Designing a minibinder against a DUF4325 domain-containing protein

The surface to be covered on this DUF4325 domain-containing protein from Methanimicrococcus sp. Hf6 is mostly helical. It runs from a patch of aromatic and small side chains, past a more polar middle, to a C-terminal stretch rich in leucine and tyrosine. The binder is a 68-residue minibinder with three helices and an N-terminal loop. All structures and binding effects described here are computed predictions, and none has been measured.

Target sequence: MIIKATNHFKTGYSVEDSDILSNLIDSALANGEEKIIIDFTGIVDYCPAFFRFALTHRLEDMTREKYDERFRLIGLSELGKGAYKLTYDNMVSHYSLSPKARRELEKKLEELVQEYLY

Starting binder: LRGFLSPDLSEEERKYVIEQMLLSGDDDELDELEDILIEAFGDSDEEQERIAKLIEAARAAKEEARNA

Backbone model:
Amino acid sequence: MIIKATNHFKTGYSVEDSDILSNLIDSALANGEEKIIIDFTGIVDYCPAFFRFALTHRLEDMTREKYDERFRLIGLSELGKGAYKLTYDNMVSHYSLSPKARRELEKKLEELVQEYLY
Amino acid sequence: LRGFLSPDLSEEERKYVIEQMLLSGDDDELDELEDILIEAFGDSDEEQERIAKLIEAARAAKEEARNA
């Protein structure tokens, strides 16, 4: 299955764009698609957070090997490739922590935000 | 990055987005997040110092967890 990004959203930069892509991917997975190709041709603005909320969060629910079999990104600019690689590597590292260590880091960051901003 | 901190978000949604950016952000994204937070919360030198401490503490916590 191929998702053409420019048919659905304009950038890889906002939470609204990431929600659109995430929902498209969820629908494809619900239909039993084994391989999902996401074509970013024409999208120029990216940030790593876009990929975090749309795609790489799924590394929590599947092995890296299964993730790599299922998802293929094409048409990324060099900026987009860098943003994706960064997010991918960070989330692979995060989900390689023990479940206890992951929960402790997530809780620590939640506490820091509460302490320093709220 | 500013696109992820829309004024339309609830306080709880905004807090969650900040937490996730701290978790997944590289050094450049954390610097940008600091600037965004200073614009949103940094009305005084004291508030700006607290935001800088948040970013520094988050970097340290991530480094510690990944080296443990």

In the starting model, binder F4 reaches from the loop into the patch around target V15, A49, F50 and F53. The binder's first helix runs past target R52, L109 and V113, and its third helix lays L54 against target L112, V113, Y116 and L117. Each mutant is made from, and compared with, the best design so far, which I call the working design.

1. F4A with Q20R ranks lower than the starting design and is dropped. Binder F4 fills the aromatic patch, while Q20 hydrogen-bonds to target R52 and rests on F53. The mutant cannot be placed reliably on the target, so its contacts are unknown. Alanine would leave the patch largely empty, and arginine would bring a positive charge close to target R52. Either could be responsible.

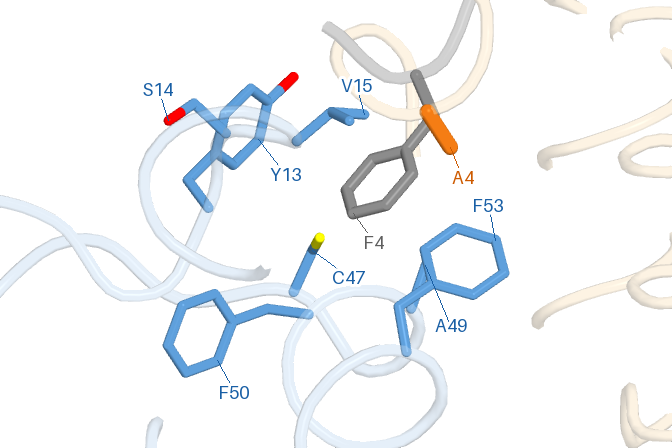
F4A among target Y13, V15, C47, A49, F50 and F53, with the old side chain gray, the new one orange and target residues blue. Here and below, any dashes link polar atoms that lie close in one sampled model; the description keeps to bonds found in a majority of the models.

2. E19D plus L22R scores below the starting design, which stays in place. Binder E19 lies against target V113 and the like-charged E110, and binder L22 meets target L109. The prediction gives no trustworthy arrangement for this mutant. Aspartate keeps the negative charge with less reach, and arginine puts a charge at a hydrophobic contact, but their effects cannot be separated.

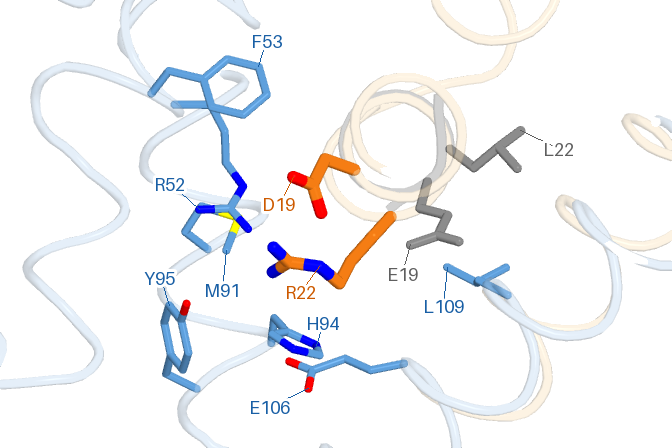
L22R and E19D, overlaid on the earlier design's pose, with target R52, F53, M91, H94, Y95, E106 and L109.

3. L23A is predicted to improve binding and becomes the working design. The leucine, late in the binder's first helix, touches target H94, L105 and L109. Alanine gives up that packing, and a backbone hydrogen bond to H94 appears. Binder S24 now hydrogen-bonds to target R52 and touches H94, and binder D26 meets target N90, though a few contacts elsewhere go. The smaller side chain probably lets this end of the helix settle against the polar middle of the site.

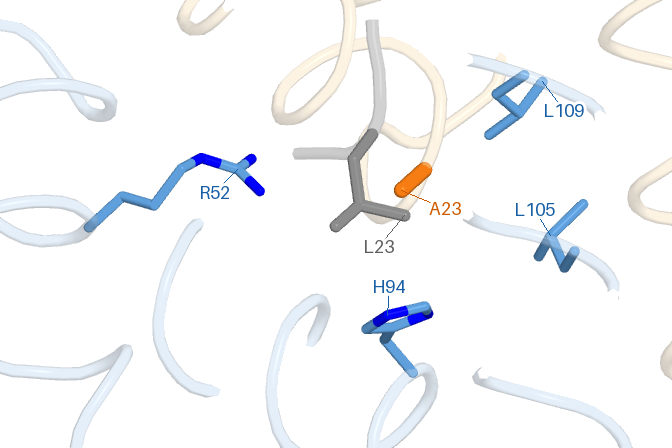
L23A with target R52, H94, L105 and L109.

4. Combining R2I and M21W gives a mutant that ranks lower, so neither is kept. Binder position 2 only grazes target Y13 with either side chain. In the first helix, binder M21 rests on target R52, and tryptophan extends that contact to P48 and A49. The extra contact does not explain the decline. The large ring may be awkward there, or the loss of R2 may matter.

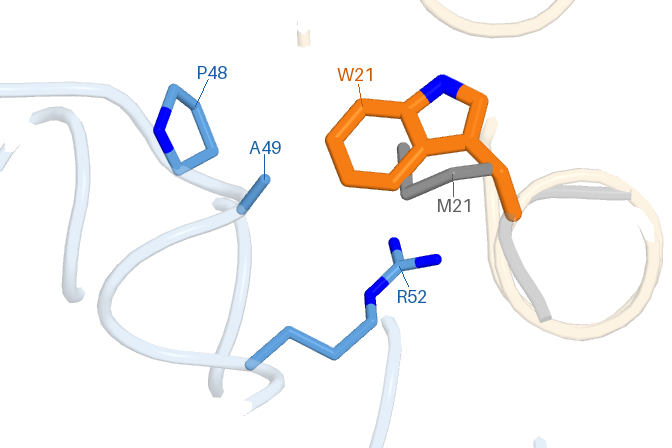
M21W beside target P48, A49 and R52.

5. L1N together with A57E scores above the working design, and both changes are carried forward. Binder L1 only brushes target C47 and A49, whereas asparagine sits against A49 and hydrogen-bonds to its backbone, a job well suited to a small amide. In the third helix, E57 keeps alanine's contact with target L112 and adds packing and a hydrogen bond with Y116. This mutant alone cannot show which change supplies the gain.

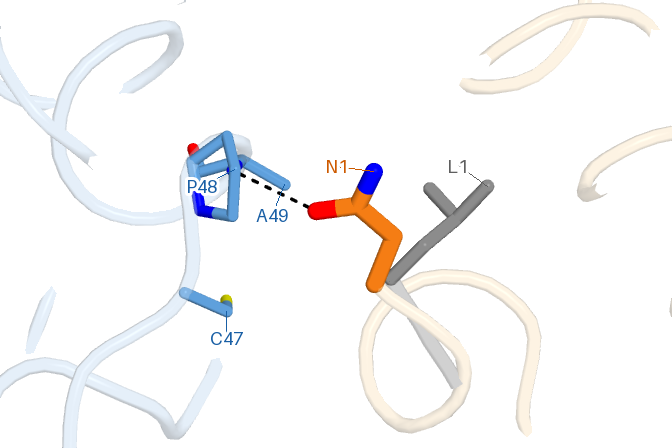
L1N next to target C47, P48 and A49.

6. S24T is predicted to impair binding, and serine stays. At the end of the first helix, binder S24 hydrogen-bonds to target R52, while threonine leans on target M91 and H94 instead. Binder N1 also loses its hold on target A49, and binder F4 its contact with target S18. Threonine still has a hydroxyl, so its added methyl may steer that group away from the arginine.

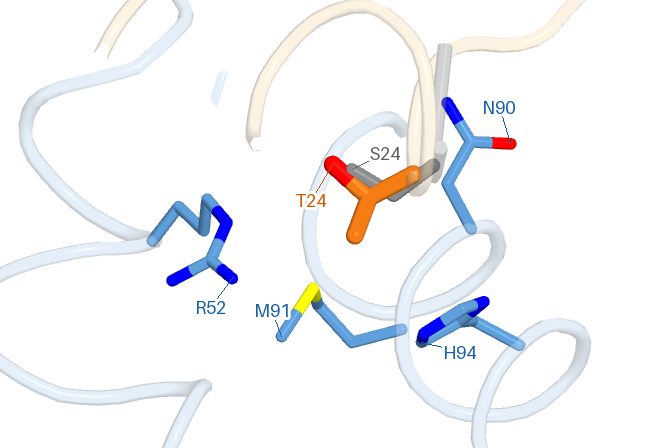
S24T with target R52, N90, M91 and H94.

7. The pair E29G and R66H ranks far lower and is discarded. Binder E29, in the second helix, lies on target L86 and hydrogen-bonds to N90, and glycine keeps no lasting contact. Near the binder's C-terminus, H66 sits more firmly on target S93 and L97 than arginine does. The link from binder N1 to target A49 disappears. Glycine could both strip an interaction and loosen the helix, but the histidine may share the blame.

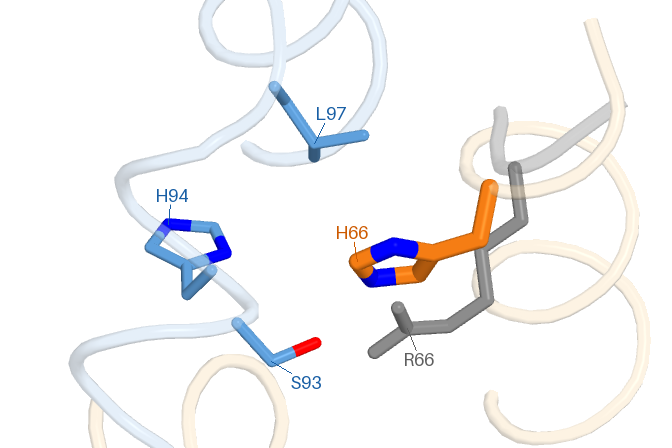
R66H near target S93, H94 and L97.

8. M21E with L54I scores far below the working design and is not kept. Binder M21 makes only a glancing contact with target A49 at this stage, while L54 nestles among target L112, V113, Y116 and L117. No dependable pose emerges for the mutant. A beta-branched isoleucine may fit that hydrophobic cluster poorly, or a new charge at position 21 may be unwelcome. Neither is tested alone.

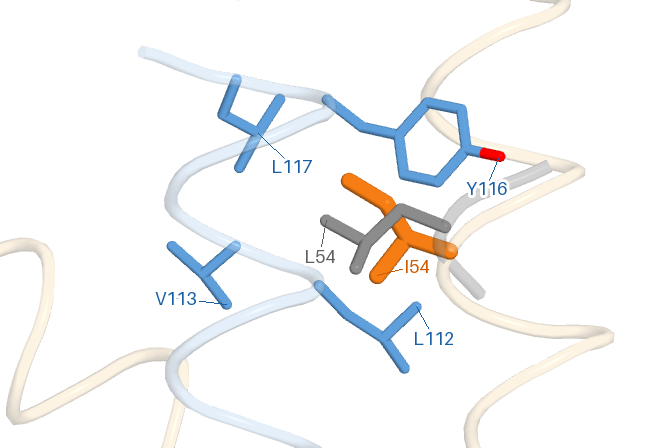
L54I with target L112, V113, Y116 and L117.

9. E29L is predicted to impair binding severely, so glutamate remains. Leucine keeps the contact with target L86 and adds P48, but it cannot make glutamate's hydrogen bond to target N90. Binder S24 gains a backbone hydrogen bond to N90, while binder N1 comes away from target A49. The likely lesson is that position 29 needs a polar partner for N90, and extra hydrophobic contact is no substitute.

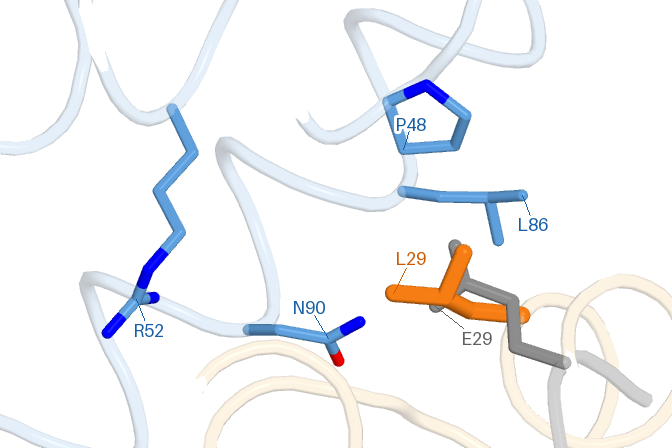
E29L among target P48, R52, L86 and N90.

10. With F4M, the design ranks far lower, and phenylalanine is retained. The ring touches target Y13, S14, V15, S18, C47, A49, F50 and F53, whereas methionine reaches only V15, C47 and A49. Binder N1 also loses target A49, and binder K15 loses target Y118. Hydrophobicity alone seems insufficient here, since a flexible chain lacks the broad, flat face that meets the target's aromatic rings.

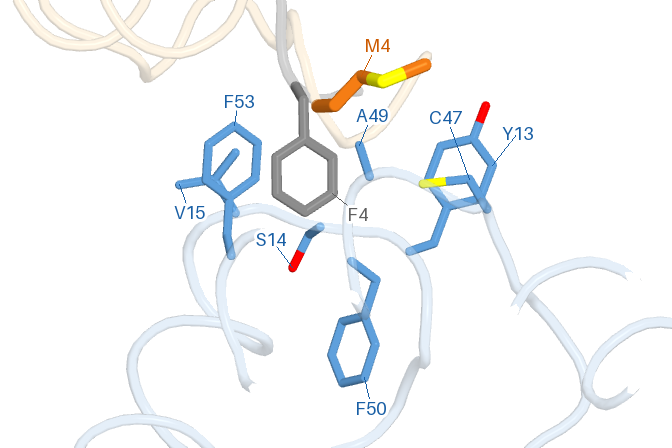
F4M with target Y13, S14, V15, C47, A49, F50 and F53.

11. L9M ranks higher and joins the working design. Both side chains reach from the binder's loop to target V15. Elsewhere, binder Y16 leaves target F53 and binder E13 comes near the like-charged target D19, neither of which looks helpful. Methionine may adapt better to the valine, but the contacts do not account for the gain.

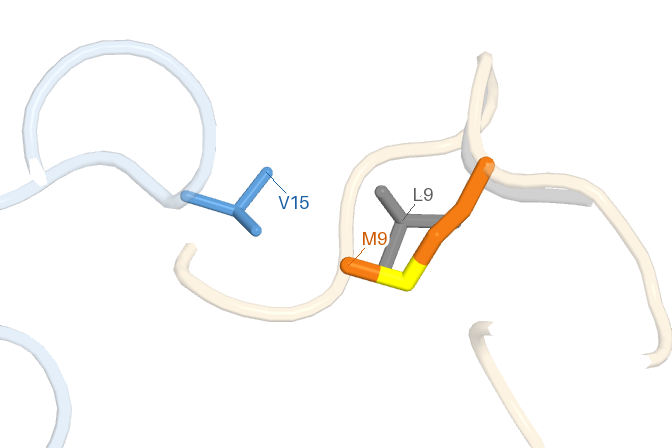
L9M beside target V15.

12. R2H scores far below the working design and is set aside. Neither side chain holds a steady contact with the target, yet the neighboring binder N1 loses both its packing and its hydrogen bond at target A49. Arginine may therefore act indirectly, by helping the N-terminal loop take the shape that presents N1.

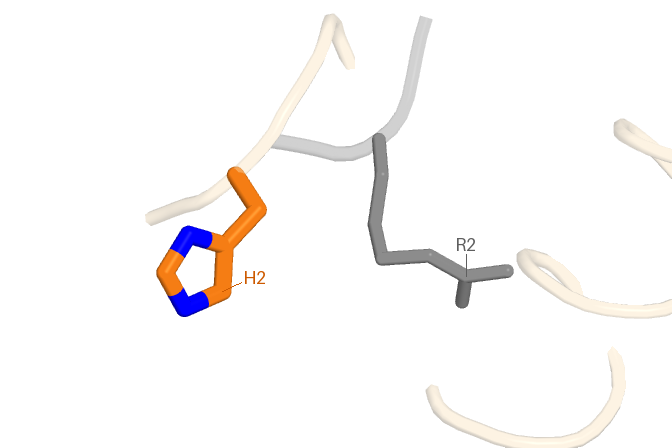
R2H, with the old binder overlaid on the new pose and no target residue near enough to draw.

13. Reverting position 57 with E57A leaves the ranking about the same, and the working design keeps E57. Alanine still touches target L112 but loses the packing and hydrogen bond with Y116. Binder G3 gains a backbone hydrogen bond to target Y13, and binder N1 loses its packing on target A49 while keeping its hydrogen bond. The glutamate thus looks dispensable, which suggests that L1N is the more useful change in mutant 5.

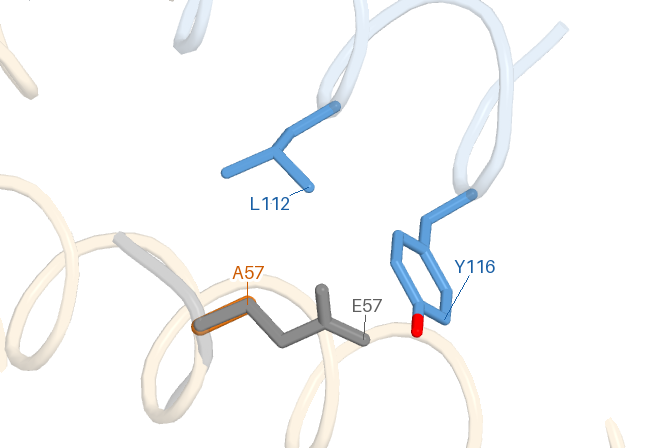
E57A with target L112 and Y116.

14. R66Y is predicted to impair binding and is not adopted. Binder R66 only skims target L97, whereas tyrosine lies against S93 and L97 and hydrogen-bonds to the backbone of S93 and H94. At the other end of the binder, N1 lets go of target A49. One reading is that gripping this edge of the site shifts the binder at the expense of its N-terminal contact.

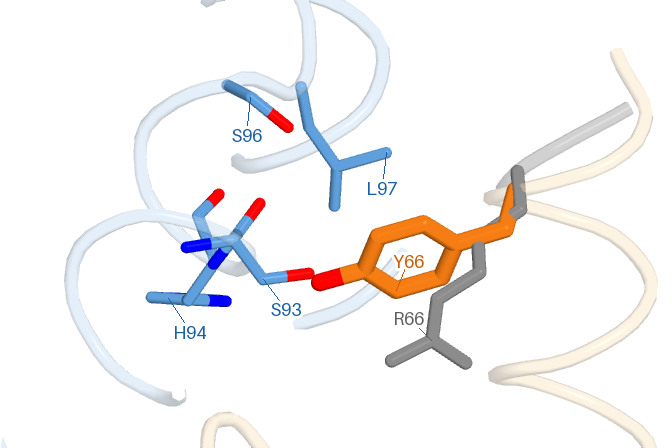
R66Y alongside target S93, H94, S96 and L97.

15. F41L scores about level with the working design, so F41 stays. This second-helix phenylalanine rests on target L117, which leucine hardly reaches. Target R52 also changes partners, losing binder Q20 and forming a salt bridge with binder E29. Either the ring contributes little, or the rearrangement makes up for its loss.

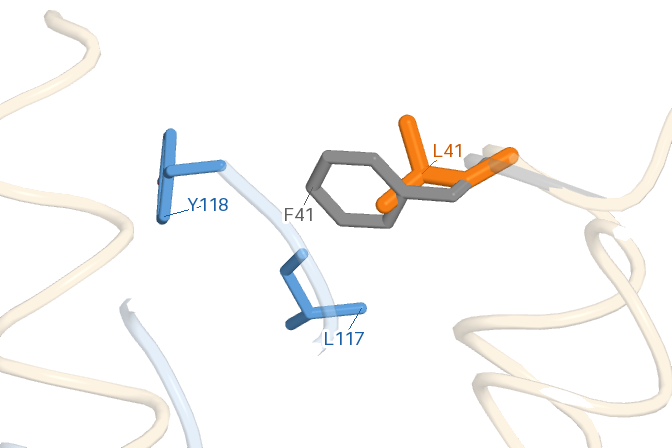
F41L near target L117 and Y118.

16. The E11L mutant ranks far lower and is dropped. Early in the first helix, glutamate and leucine both lie against target Y118, so the local contact offers no explanation. The differences appear in the binder's loop, where N1 loses target A49 and M9 loses target V15. Glutamate often stabilizes the start of a helix, and here it may help position the preceding loop.

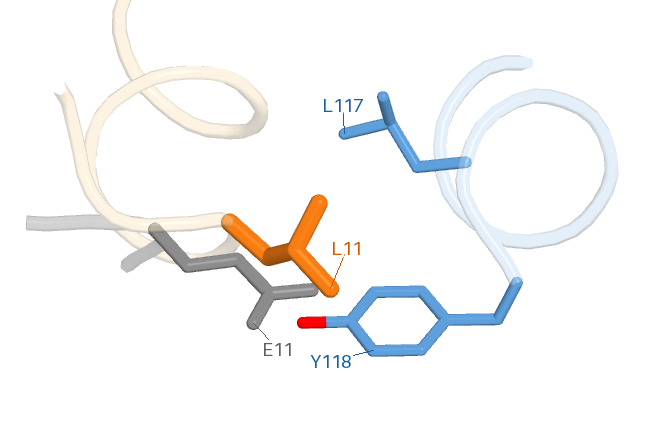
E11L with target L117 and Y118.

17. R66Q is predicted to impair binding greatly, and arginine is kept. Both residues make only a faint contact with target L97. Elsewhere, binder K15 gains a salt bridge to target E110, binder Y16 returns to target F53, and binder R50 hydrogen-bonds to the backbone of target Y116. Against that, binder N1 and M9 lose their packing on target A49 and V15, respectively. These mixed shifts do not clearly explain so large a drop.

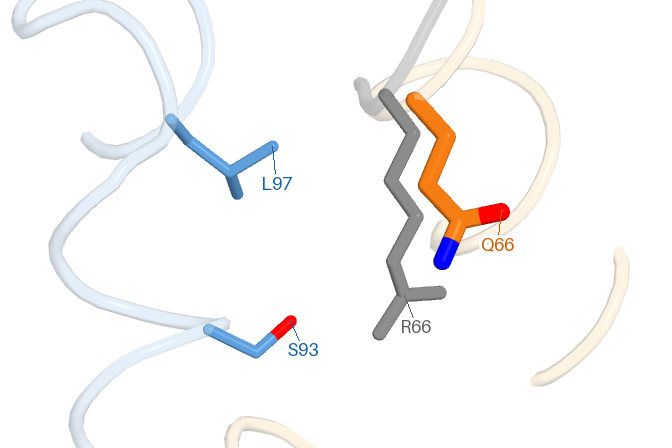
R66Q beside target S93 and L97.

18. R2H and R66Y together score far below the working design, which is unchanged. Binder Y66 again lies on target S93 and L97 and bonds to the backbone of S93 and H94, while binder H2 just grazes target Y13. Binder N1 once more loses target A49. Each change ranks lower alone, and combining them brings no rescue.

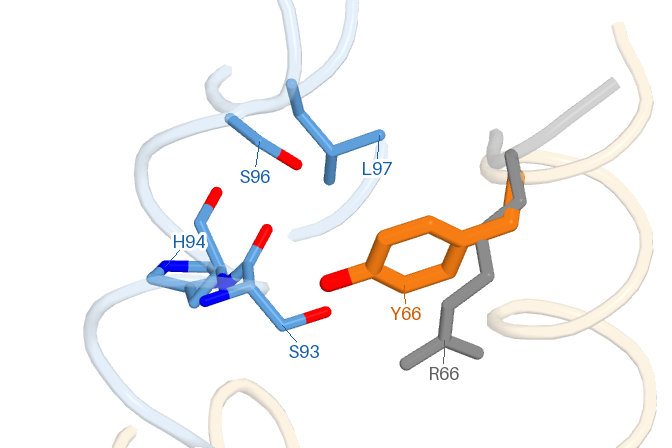
R66Y in the double mutant, with target S93, H94, S96 and L97.

The best design overall is mutant 11, which carries L1N, L9M, L23A and A57E. It ranks far higher than the starting design, and its interface is predicted with confidence.

Final binder: NRGFLSPDMSEEERKYVIEQMLASGDDDELDELEDILIEAFGDSDEEQERIAKLIEEARAAKEEARNA

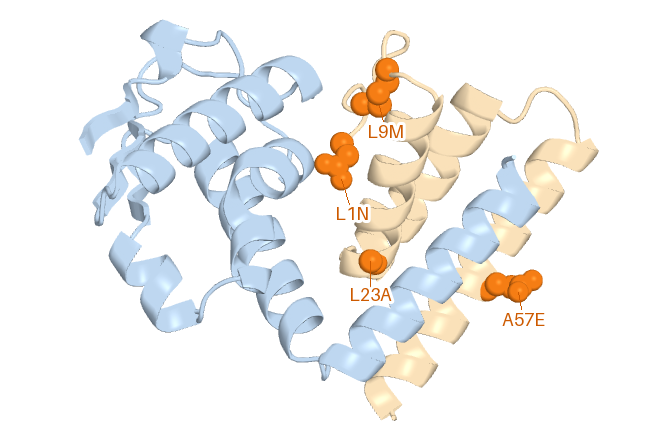
The whole final complex, with the target pale blue, the binder pale orange and side chains that differ from the start as orange spheres.

At the target's aromatic patch, the predictions favor a binder loop with phenylalanine at position 4, methionine at 9 against target V15, and probably asparagine at 1 to bond to the backbone of target A49. That bond disappears in many lower-ranking mutants, though it may be a sign of good seating as much as a cause. In the polar middle, they favor a small residue at binder position 23 near target H94, serine at 24 for target R52, and glutamate at 29 for target N90.

Along the target's C-terminal stretch, the favored design keeps the hydrophobic binder residues I18, L22, L37 and L54, although none is tested alone. Binder position 41 tolerates leucine, and 57 tolerates alanine. The predictions argue against replacing the ring of F4, branching position 24 or making position 29 hydrophobic. They also favor leaving binder R2, E11 and R66 as they are, despite their limited direct contact, and at position 66 even the replacements that touch more of the target appear only in lower-ranking designs.